Designing a nanobody against a Chitinophaga cyclophilin-like domain-containing protein

Target sequence: MSTVTIIAGIPCKPFDRQKAESGAPVISRNALRLVDFYFFNTHDDQPLYGQLQGDYCPRRYTETGKYFTDGSDSEYDLFIMPTTTTMYCSVYLEDGRFITGNTLYETREQAESDLVDGSWVGEVKFNI

Starting nanobody, numbered sequentially like the target: EVQLVESGGGLVQAGGSLRLSCVASGISGLKEFQAWYRQPPGNERDWVATILNENLYYADSVKGRFTVSRDNAKNTLYLQMNSLEPEDTATYYCWDLDNGIWGQGTLVTVSS

Backbone model:
């Protein structure tokens, strides 16, 4: 089920309405960013109105982000890009090794409040 | 408004190195998503490398030889090309997805 489509080297997942509505970045097969979209509650087989970067007006898509209703691939088909989340922790150097604190913070400022002498804030990145 | 200008191309012997730069002018700058493409003489434009935030992606033909990077303070995208081969001969373009623009290109010629 979780297939991957490579777009400009990026491993993208099939379009998912819930992820897109939660802020996940969306890209077309021809590598254009989806800059705005809206789902209409209709009995239409193309309820998704999406505007790609550079478009003057929105395009219509199936609920699964396909441009064509017959399942054919289009350069305009939509995909979910990987999301990178940055979290922060304290870090210090001991005997040539980096040691991290046990707590991951959502902001750099929060991690700064956890610093001790000789430590600094490190970043931890997660693909989700 | 926003323009991309590539530089650093030229003639180099096989096995050599070049560093390409792509400078963005304009107020928006480079943000999240940039890529390098190349167009060999008489061929289609091919994807080479992508930087998406801190994630780096490379075409199989350049992995281990090319490195993409970005200096946001200088609004500059870089492509370090090592161990160049004649097959790397192409016009190299930078692409800024955030603004939807291409640069004018810089020619790289690798002689045997």
């Amino acid at each position: 089920m979780s297939t991957v489509t490579i777009i400009a080297g990026i491993p993208c997942k099939p379009f998912d309405r819930q992820k897109a509505e939660s802020g996940a970045p969306v890209i077309s097969r021809n590598a254009l960013r989806l800059v705005d979209f809206y789902f209409f509650n209709t009995h239409d087989d193309q309820p998704l109105y999406g505007q790609l970067q550079g478009d003057y007006c929105p395009r219509r898509y199936t609920e699964t982000g396909k441009y064509f209703t017959d399942g054919s691939d289009s350069e305009y088909d939509l995909f979910i890009m990987p999301t990178t989340t940055t979290m922060y922790c304290s870090v210090y150097l001991e005997d040539g090794r980096f040691i991290t604190g046990n707590t991951l913070y959502e902001t750099r400022e929060q991690a700064e409040s956890d610093l001790v002498d000789g430590s600094w804030v490190g970043e931890v990145k997660f693909n989700i | 408004e926003v323009q991309l200008v590539e530089s650093g191309g030229g003639l180099v012997q096989a096995g050599g190195s070049l560093r390409l730069s792509c400078v963005a002018s304009g107020i928006s700058g480079l943000k999240e998503f940039q890529a390098w493409y190349r167009q060999p003489p008489g061929n289609e434009r091919d994807w080479v490398a992508t930087i998406l935030n801190e994630n780096l992606y490379y075409a199989d033909s350049v992995k281990g030889r090319f490195t993409v990077s970005r200096d946001n303070a200088k609004n500059t995208l870089y492509l370090q090309m090592n161990s160049l081969e004649p097959e790397d001969t192409a016009t190299y373009y930078c692409w800024d997805l955030d603004n939807g623009i291409w640069g004018q290109g810089t020619l790289v010629t690798v002689s045997s």

All structures and changes in binding described here come from prediction, not from experiment.

Q: In the starting nanobody, our reference, Glu54 in CDR2 rests on target Lys125, while Leu97 in CDR3 lies against target Leu32 and makes a backbone hydrogen bond to Gln53. What do Glu54Tyr and Leu97Trp do together?

A: Predicted affinity rises, and this design becomes the reference. Tyr54 still rests on Lys125. Trp97 trades the old contacts for target Pro25, Ile27, Arg33 and Met81, with a backbone hydrogen bond to Arg33. Its broad ring plausibly covers more nonpolar surface, though the credit cannot be divided between the replacements.

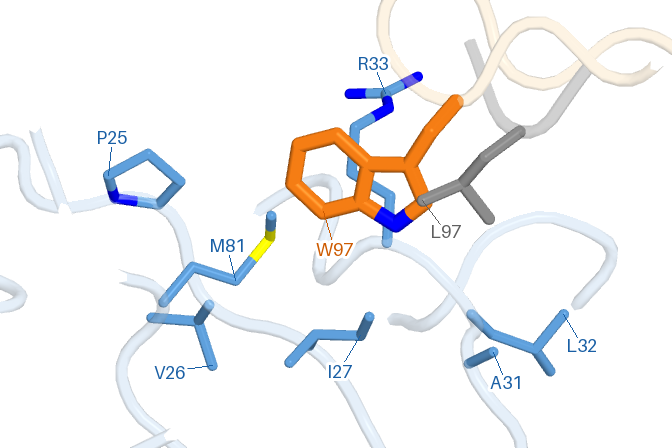
Leu97Trp near target Pro25, Ile27, Arg33 and Met81, with the old side chain gray, the new one orange and target residues blue. The close-ups each come from a single predicted structure, whose polar contacts are dashed; the description keeps to bonds found in a majority of the models.

Q: In CDR2, Thr50 hydrogen-bonds to the backbone of target Ala8 and touches Ile10, while Asn55 only grazes target Asn127. How do Thr50Val and Asn55Gly fare?

A: Predicted binding is much weaker, with no reliable pose. Valine lacks threonine's hydroxyl and glycine may loosen the loop; either could be responsible.

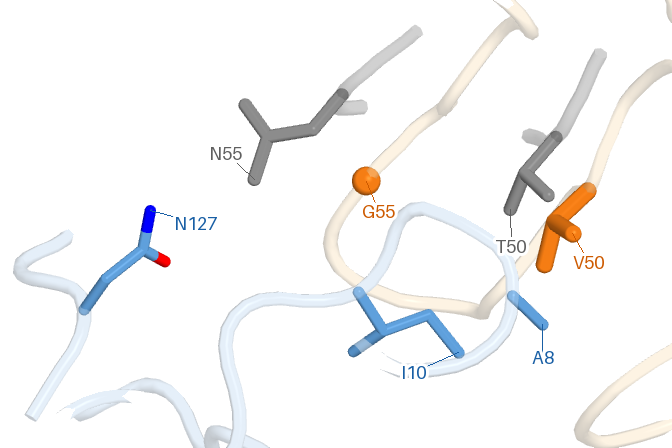
Thr50Val and Asn55Gly with target Ala8, Ile10 and Asn127.

Q: What about Thr50Asp alone, at that same contact with target Ala8 and Ile10?

A: Predicted affinity falls sharply, and the nanobody cannot be placed with confidence. A charge is probably costly to bury beside backbone and a nonpolar side chain.

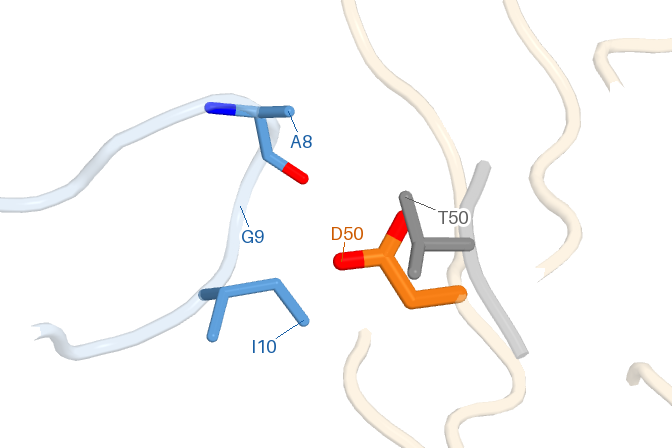
Thr50Asp beside target Ala8, Gly9 and Ile10.

Q: Phe33 in CDR1 nestles against target Ile10, Ile27 and Met81, and Gly100 in CDR3 makes a backbone hydrogen bond to target Gln53. What follows from Phe33Tyr with Gly100Tyr?

A: The pair brings far weaker predicted binding and an uncertain pose. The hydroxyl may be unwelcome in a hydrophobic patch, or position 100 may lack room for a ring.

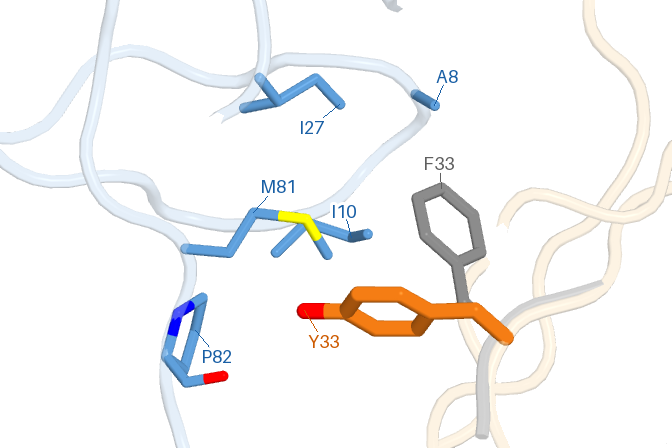
Phe33Tyr, overlaid on the reference pose, near target Ile10, Ile27 and Met81.

Q: Tyr57 in CDR2 lies across target Gly9, Ile10 and Pro11. What does Tyr57Ser do?

A: Predicted affinity falls, and no dependable pose emerges. Serine is probably too small to cover that stretch as the ring does.

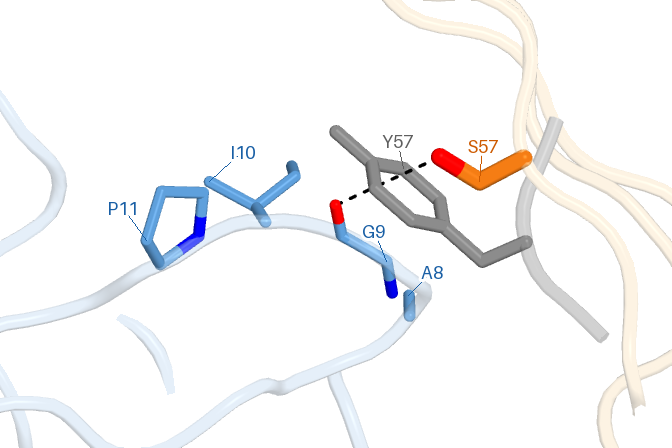
Tyr57Ser beside target Gly9, Ile10 and Pro11.

Q: Trp97 contacts target Pro25, Ile27, Arg33 and Met81, while its neighbor Asp98 only brushes Arg33. How does Trp97Phe with Asp98Thr compare?

A: Predicted binding is much weaker, and the pose is unresolved. A smaller ring may fill the site less well, but the change at 98 could matter too.

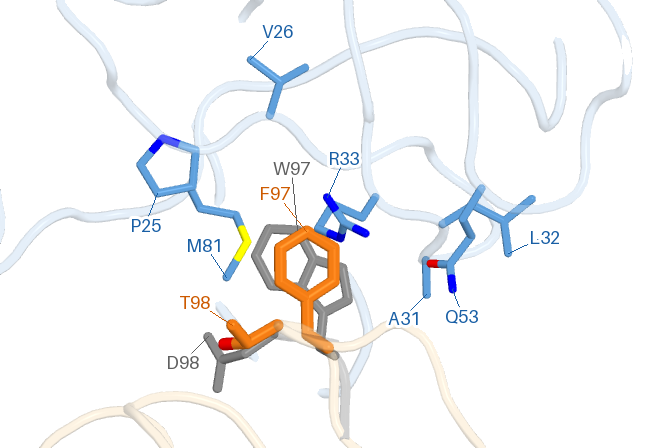
Trp97Phe and Asp98Thr, overlaid on the reference pose, near target Pro25, Arg33 and Met81.

Q: Asp98 forms a salt bridge with target Arg33 in the starting design, but hardly reaches it in the reference. What happens with Asp98Tyr?

A: Predicted affinity rises, making this the new reference. Tyr98 lies against Arg33 and makes backbone hydrogen bonds to target Arg33 and Gln53. Elsewhere, binder Asn53 reaches target Thr84 and binder Trp95 reaches Ala8, while Thr50 leaves Ile10. An aromatic face against arginine likely offers more than a marginal charge pairing.

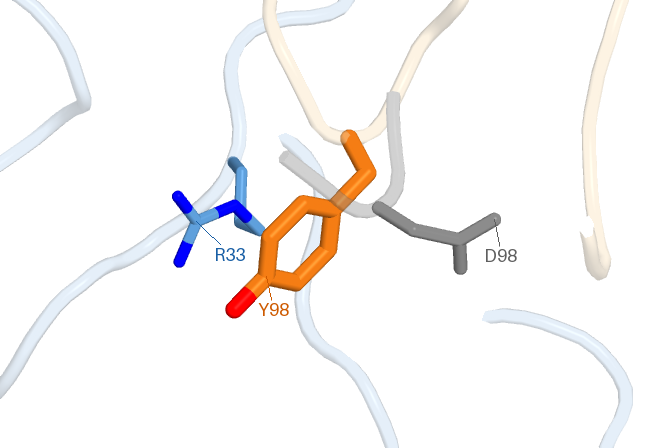
Asp98Tyr next to target Arg33.

Q: Phe33 now touches target Ala8 as well as Ile10, Ile27 and Met81, and Gly100 just skims target Gln53. What do Phe33Asn and Gly100Ala give?

A: Predicted affinity falls steeply, with no trustworthy pose. A small polar amide seems a poor match for that nonpolar patch, although losing the glycine may contribute.

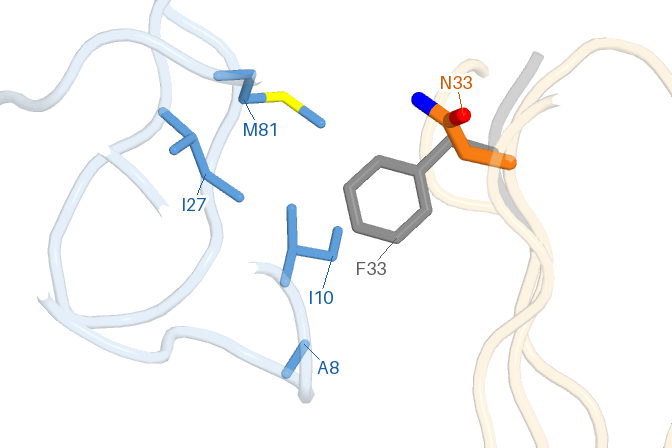
Phe33Asn among target Ala8, Ile10, Ile27 and Met81.

Q: Tyr98 rests on target Arg33, with backbone hydrogen bonds to it and to Gln53. What is the effect of Tyr98Thr?

A: Predicted binding is far weaker. Thr98 scarcely meets Arg33, and binder Asn99 loses its backbone hydrogen bond to target Gln53. A short, branched side chain apparently cannot hold this part of CDR3 against the target.

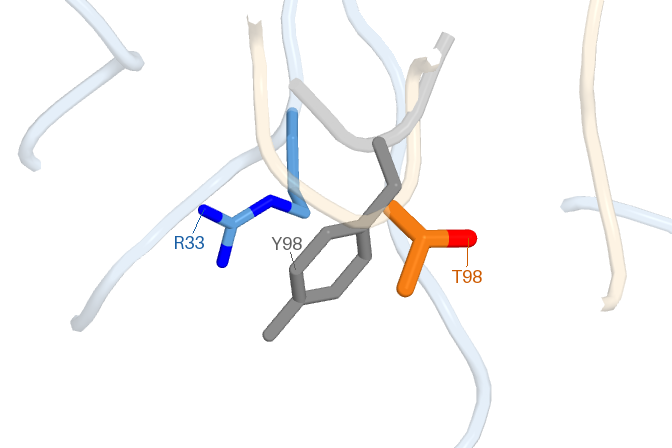
Tyr98Thr next to target Arg33.

Q: Phe33 and Trp97 both touch target Ile27 and Met81, and Trp97 now also hydrogen-bonds to the backbone of target Ala31. How do Phe33Gln and Trp97Asp fare?

A: There is a large fall in predicted affinity, and no convincing pose. Swapping both rings for polar groups probably strips the interface of its hydrophobic center.

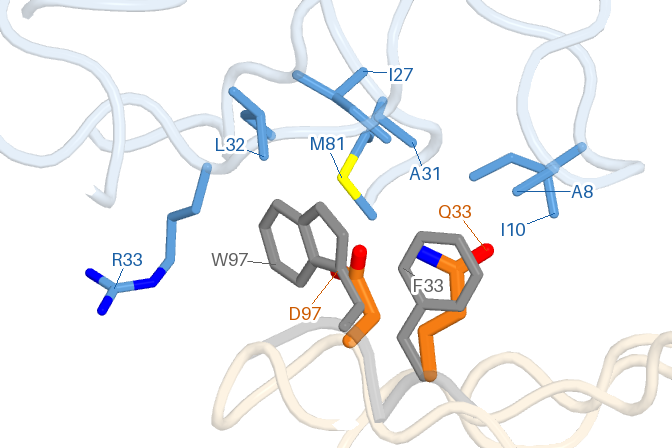
Phe33Gln and Trp97Asp, overlaid on the reference pose, near target Ile10, Ile27, Arg33 and Met81.

Q: Leu52 in CDR2 touches target Ile10 and Pro82, and Tyr54 leans on target Lys125. What comes of Leu52Ser with Tyr54Arg?

A: Predicted binding is much weaker, leaving the placement in doubt. Serine offers less nonpolar surface, and arginine puts a positive charge near a lysine; both may hurt.

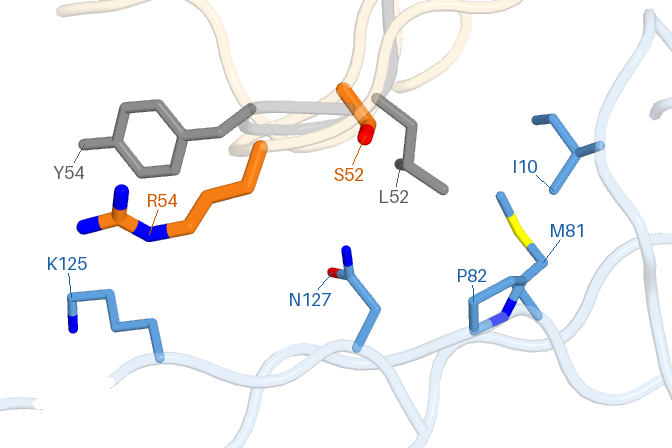
Leu52Ser and Tyr54Arg near target Ile10, Pro82 and Lys125.

Q: Trp95 in CDR3 sits against target Ala8 and Ala31, and Tyr98 against target Arg33. What do Trp95Phe and Tyr98Leu do?

A: Predicted affinity falls a long way, without a reliable pose. Both side chains shrink, which may loosen the fit of CDR3, but this design cannot separate their effects.

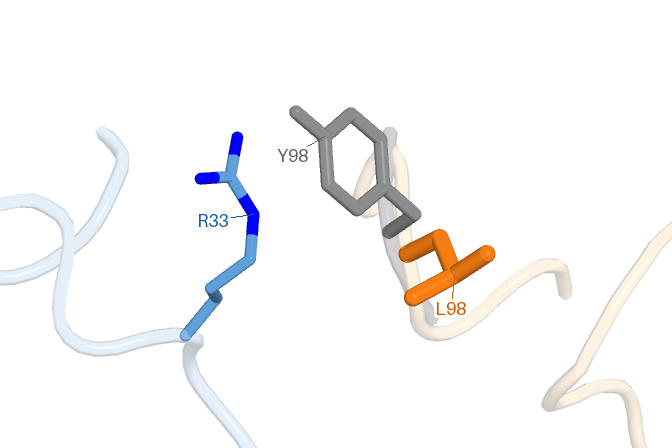
Tyr98Leu, overlaid on the reference pose, beside target Arg33.

Q: Back at Tyr57, which covers target Gly9, Ile10 and Pro11, what does Tyr57Phe change?

A: Predicted binding is weaker. Phe57 touches the same residues, so the local contacts do not explain the loss. Farther off, binder Asn53 and Trp95 lose target Thr84 and Ala8 respectively, while Thr50 regains Ile10, perhaps reflecting a small change in seating.

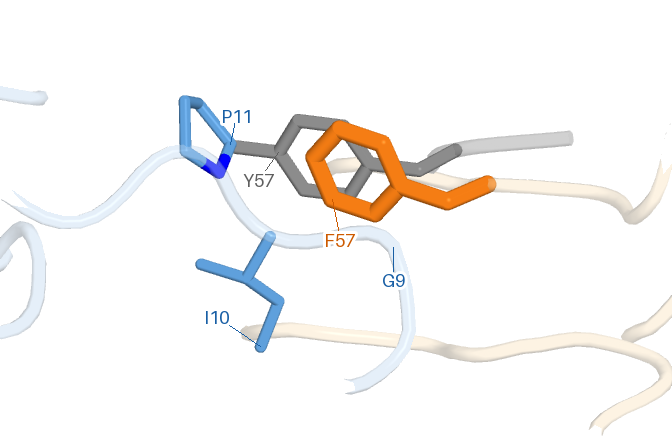
Tyr57Phe over target Gly9, Ile10 and Pro11.

Q: With Phe33 on target Ala8, Ile10, Ile27 and Met81, and Tyr54 on target Lys125, how do Phe33Ile and Tyr54Glu compare?

A: Predicted affinity falls markedly. Ile33 keeps only Ile10 and Met81, Glu54 finds no lasting contact, and binder Asn55 loses a hydrogen bond to target Asn127. The rings probably supply reach that these replacements lack, though their shares are unknown.

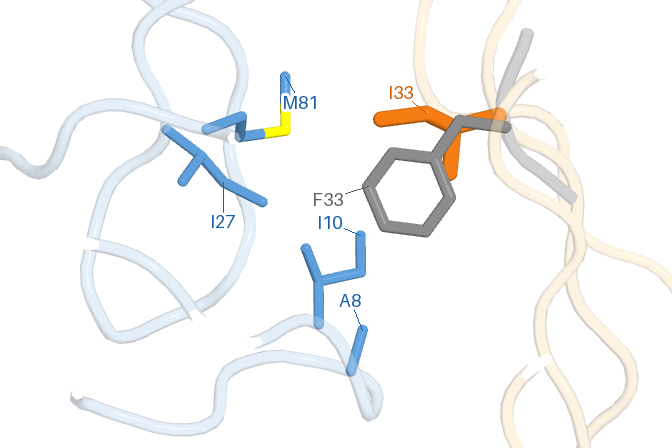
Phe33Ile among target Ala8, Ile10, Ile27 and Met81.

Q: What if Tyr57, on target Gly9, Ile10 and Pro11, undergoes the replacement Tyr57Arg?

A: Predicted binding is far weaker, and the pose shifts. Arg57 hydrogen-bonds to the backbone of target Gly9, Gly101 and Asn102, while binder Phe33 loses target Ile27 and framework Trp47 loses its hydrogen bond to target Ala8. The new polar contacts seem not to repay the disrupted fit.

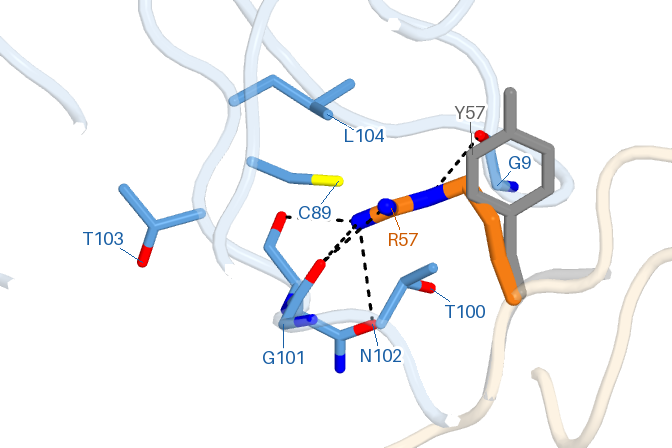
Tyr57Arg, with the reference binder overlaid on the new pose, near target Gly9, Gly101, Asn102 and Leu104.

Q: Lys31 in CDR1 has no lasting contact with the target. What does Lys31Ile do?

A: Predicted affinity rises, and this design takes over as the reference. Ile31 settles against target Pro25, probably extending the hydrophobic patch at its edge.

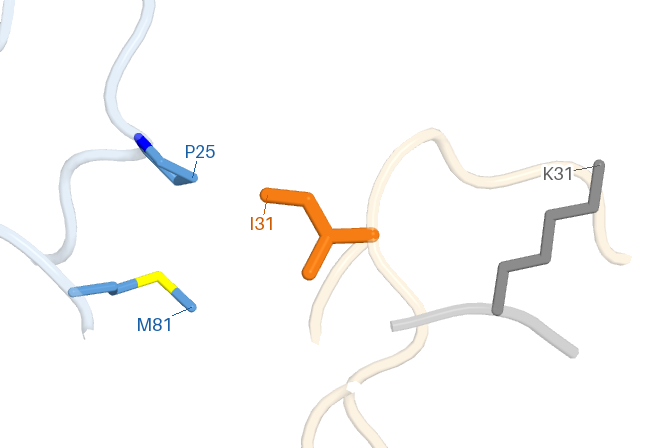
Lys31Ile, with the earlier binder overlaid on the new pose, near target Pro25 and Met81.

Q: Tyr98 still lies on target Arg33, with backbone hydrogen bonds to it and to Gln53. How does Tyr98Leu fare alone?

A: Predicted binding is weaker. Leu98 keeps all those contacts, so the difference may lie in how well a flat ring suits arginine. The loss is milder than with Trp95Phe alongside, hinting that Trp95 matters, although the references differ.

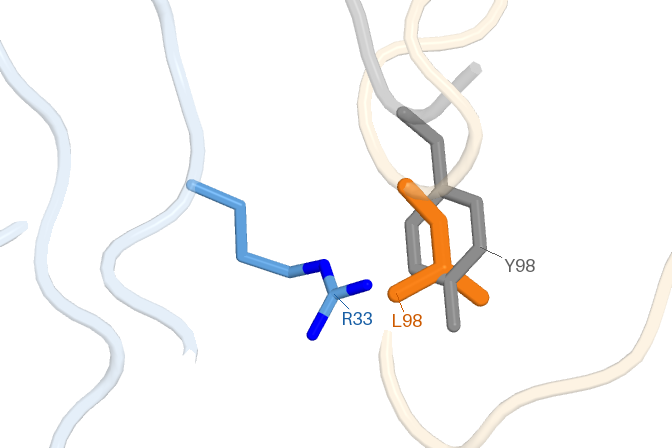
Tyr98Leu next to target Arg33.

Q: Leu52 now touches target Ile10, Met81 and Pro82. What about Leu52Tyr?

A: Predicted affinity is essentially unchanged, and the reference stays. Tyr52 keeps those contacts and adds a hydrogen bond to the backbone of Pro82, while binder Trp95 loses target Ala8. The gain and loss may cancel.

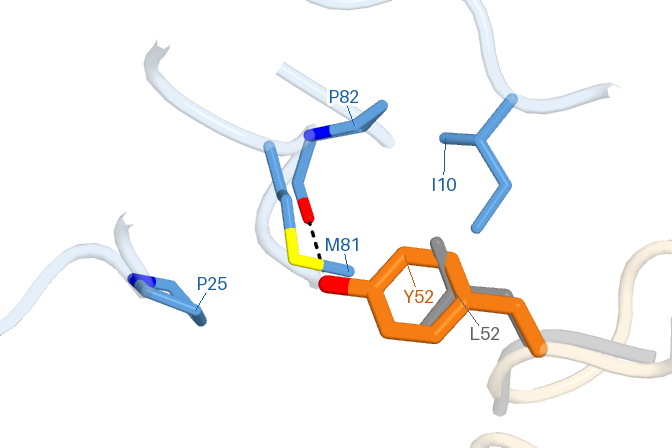
Leu52Tyr near target Ile10, Met81 and Pro82.

The best design carries Lys31Ile, Glu54Tyr, Leu97Trp and Asp98Tyr. Its predicted binding is far stronger than the starting nanobody's, and its modelled interface is moderately confident.

Final sequence: EVQLVESGGGLVQAGGSLRLSCVASGISGLIEFQAWYRQPPGNERDWVATILNYNLYYADSVKGRFTVSRDNAKNTLYLQMNSLEPEDTATYYCWDWYNGIWGQGTLVTVSS

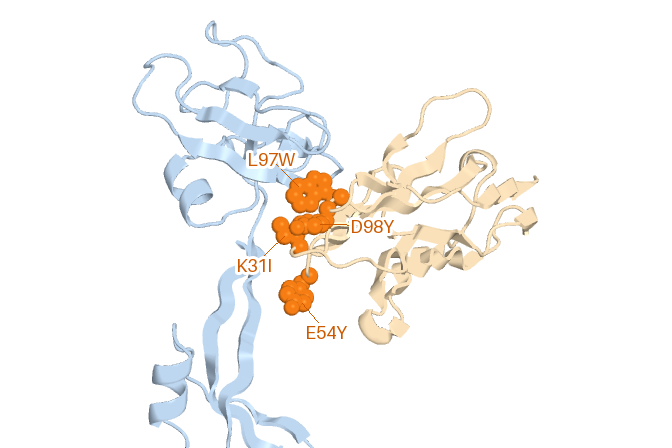
The final complex, with the target pale blue, the binder pale orange and side chains that differ from the start as orange spheres.

For this target, the predictions favor broad nonpolar and aromatic coverage. Binder Phe33 and Trp97 share the patch around target Ile27 and Met81, Trp95 meets Ala8 and Ala31, and Tyr54 rests on Lys125, although these residues were only varied in pairs. Single replacements support isoleucine at 31 against target Pro25, tyrosine at 57 over Gly9 to Pro11, and tyrosine at 98 against Arg33. Position 52 accepts leucine or tyrosine. Binder Trp47 and Thr50 hydrogen-bond to the backbone of target Ala8, and the CDR3 backbone anchors to target Arg33 and Gln53.

The predictions argue against shrinking the interface rings, making them small and polar, or placing a charge at 50 or 57. An extra hydrogen bond is no guarantee of stronger predicted binding when contacts elsewhere are lost.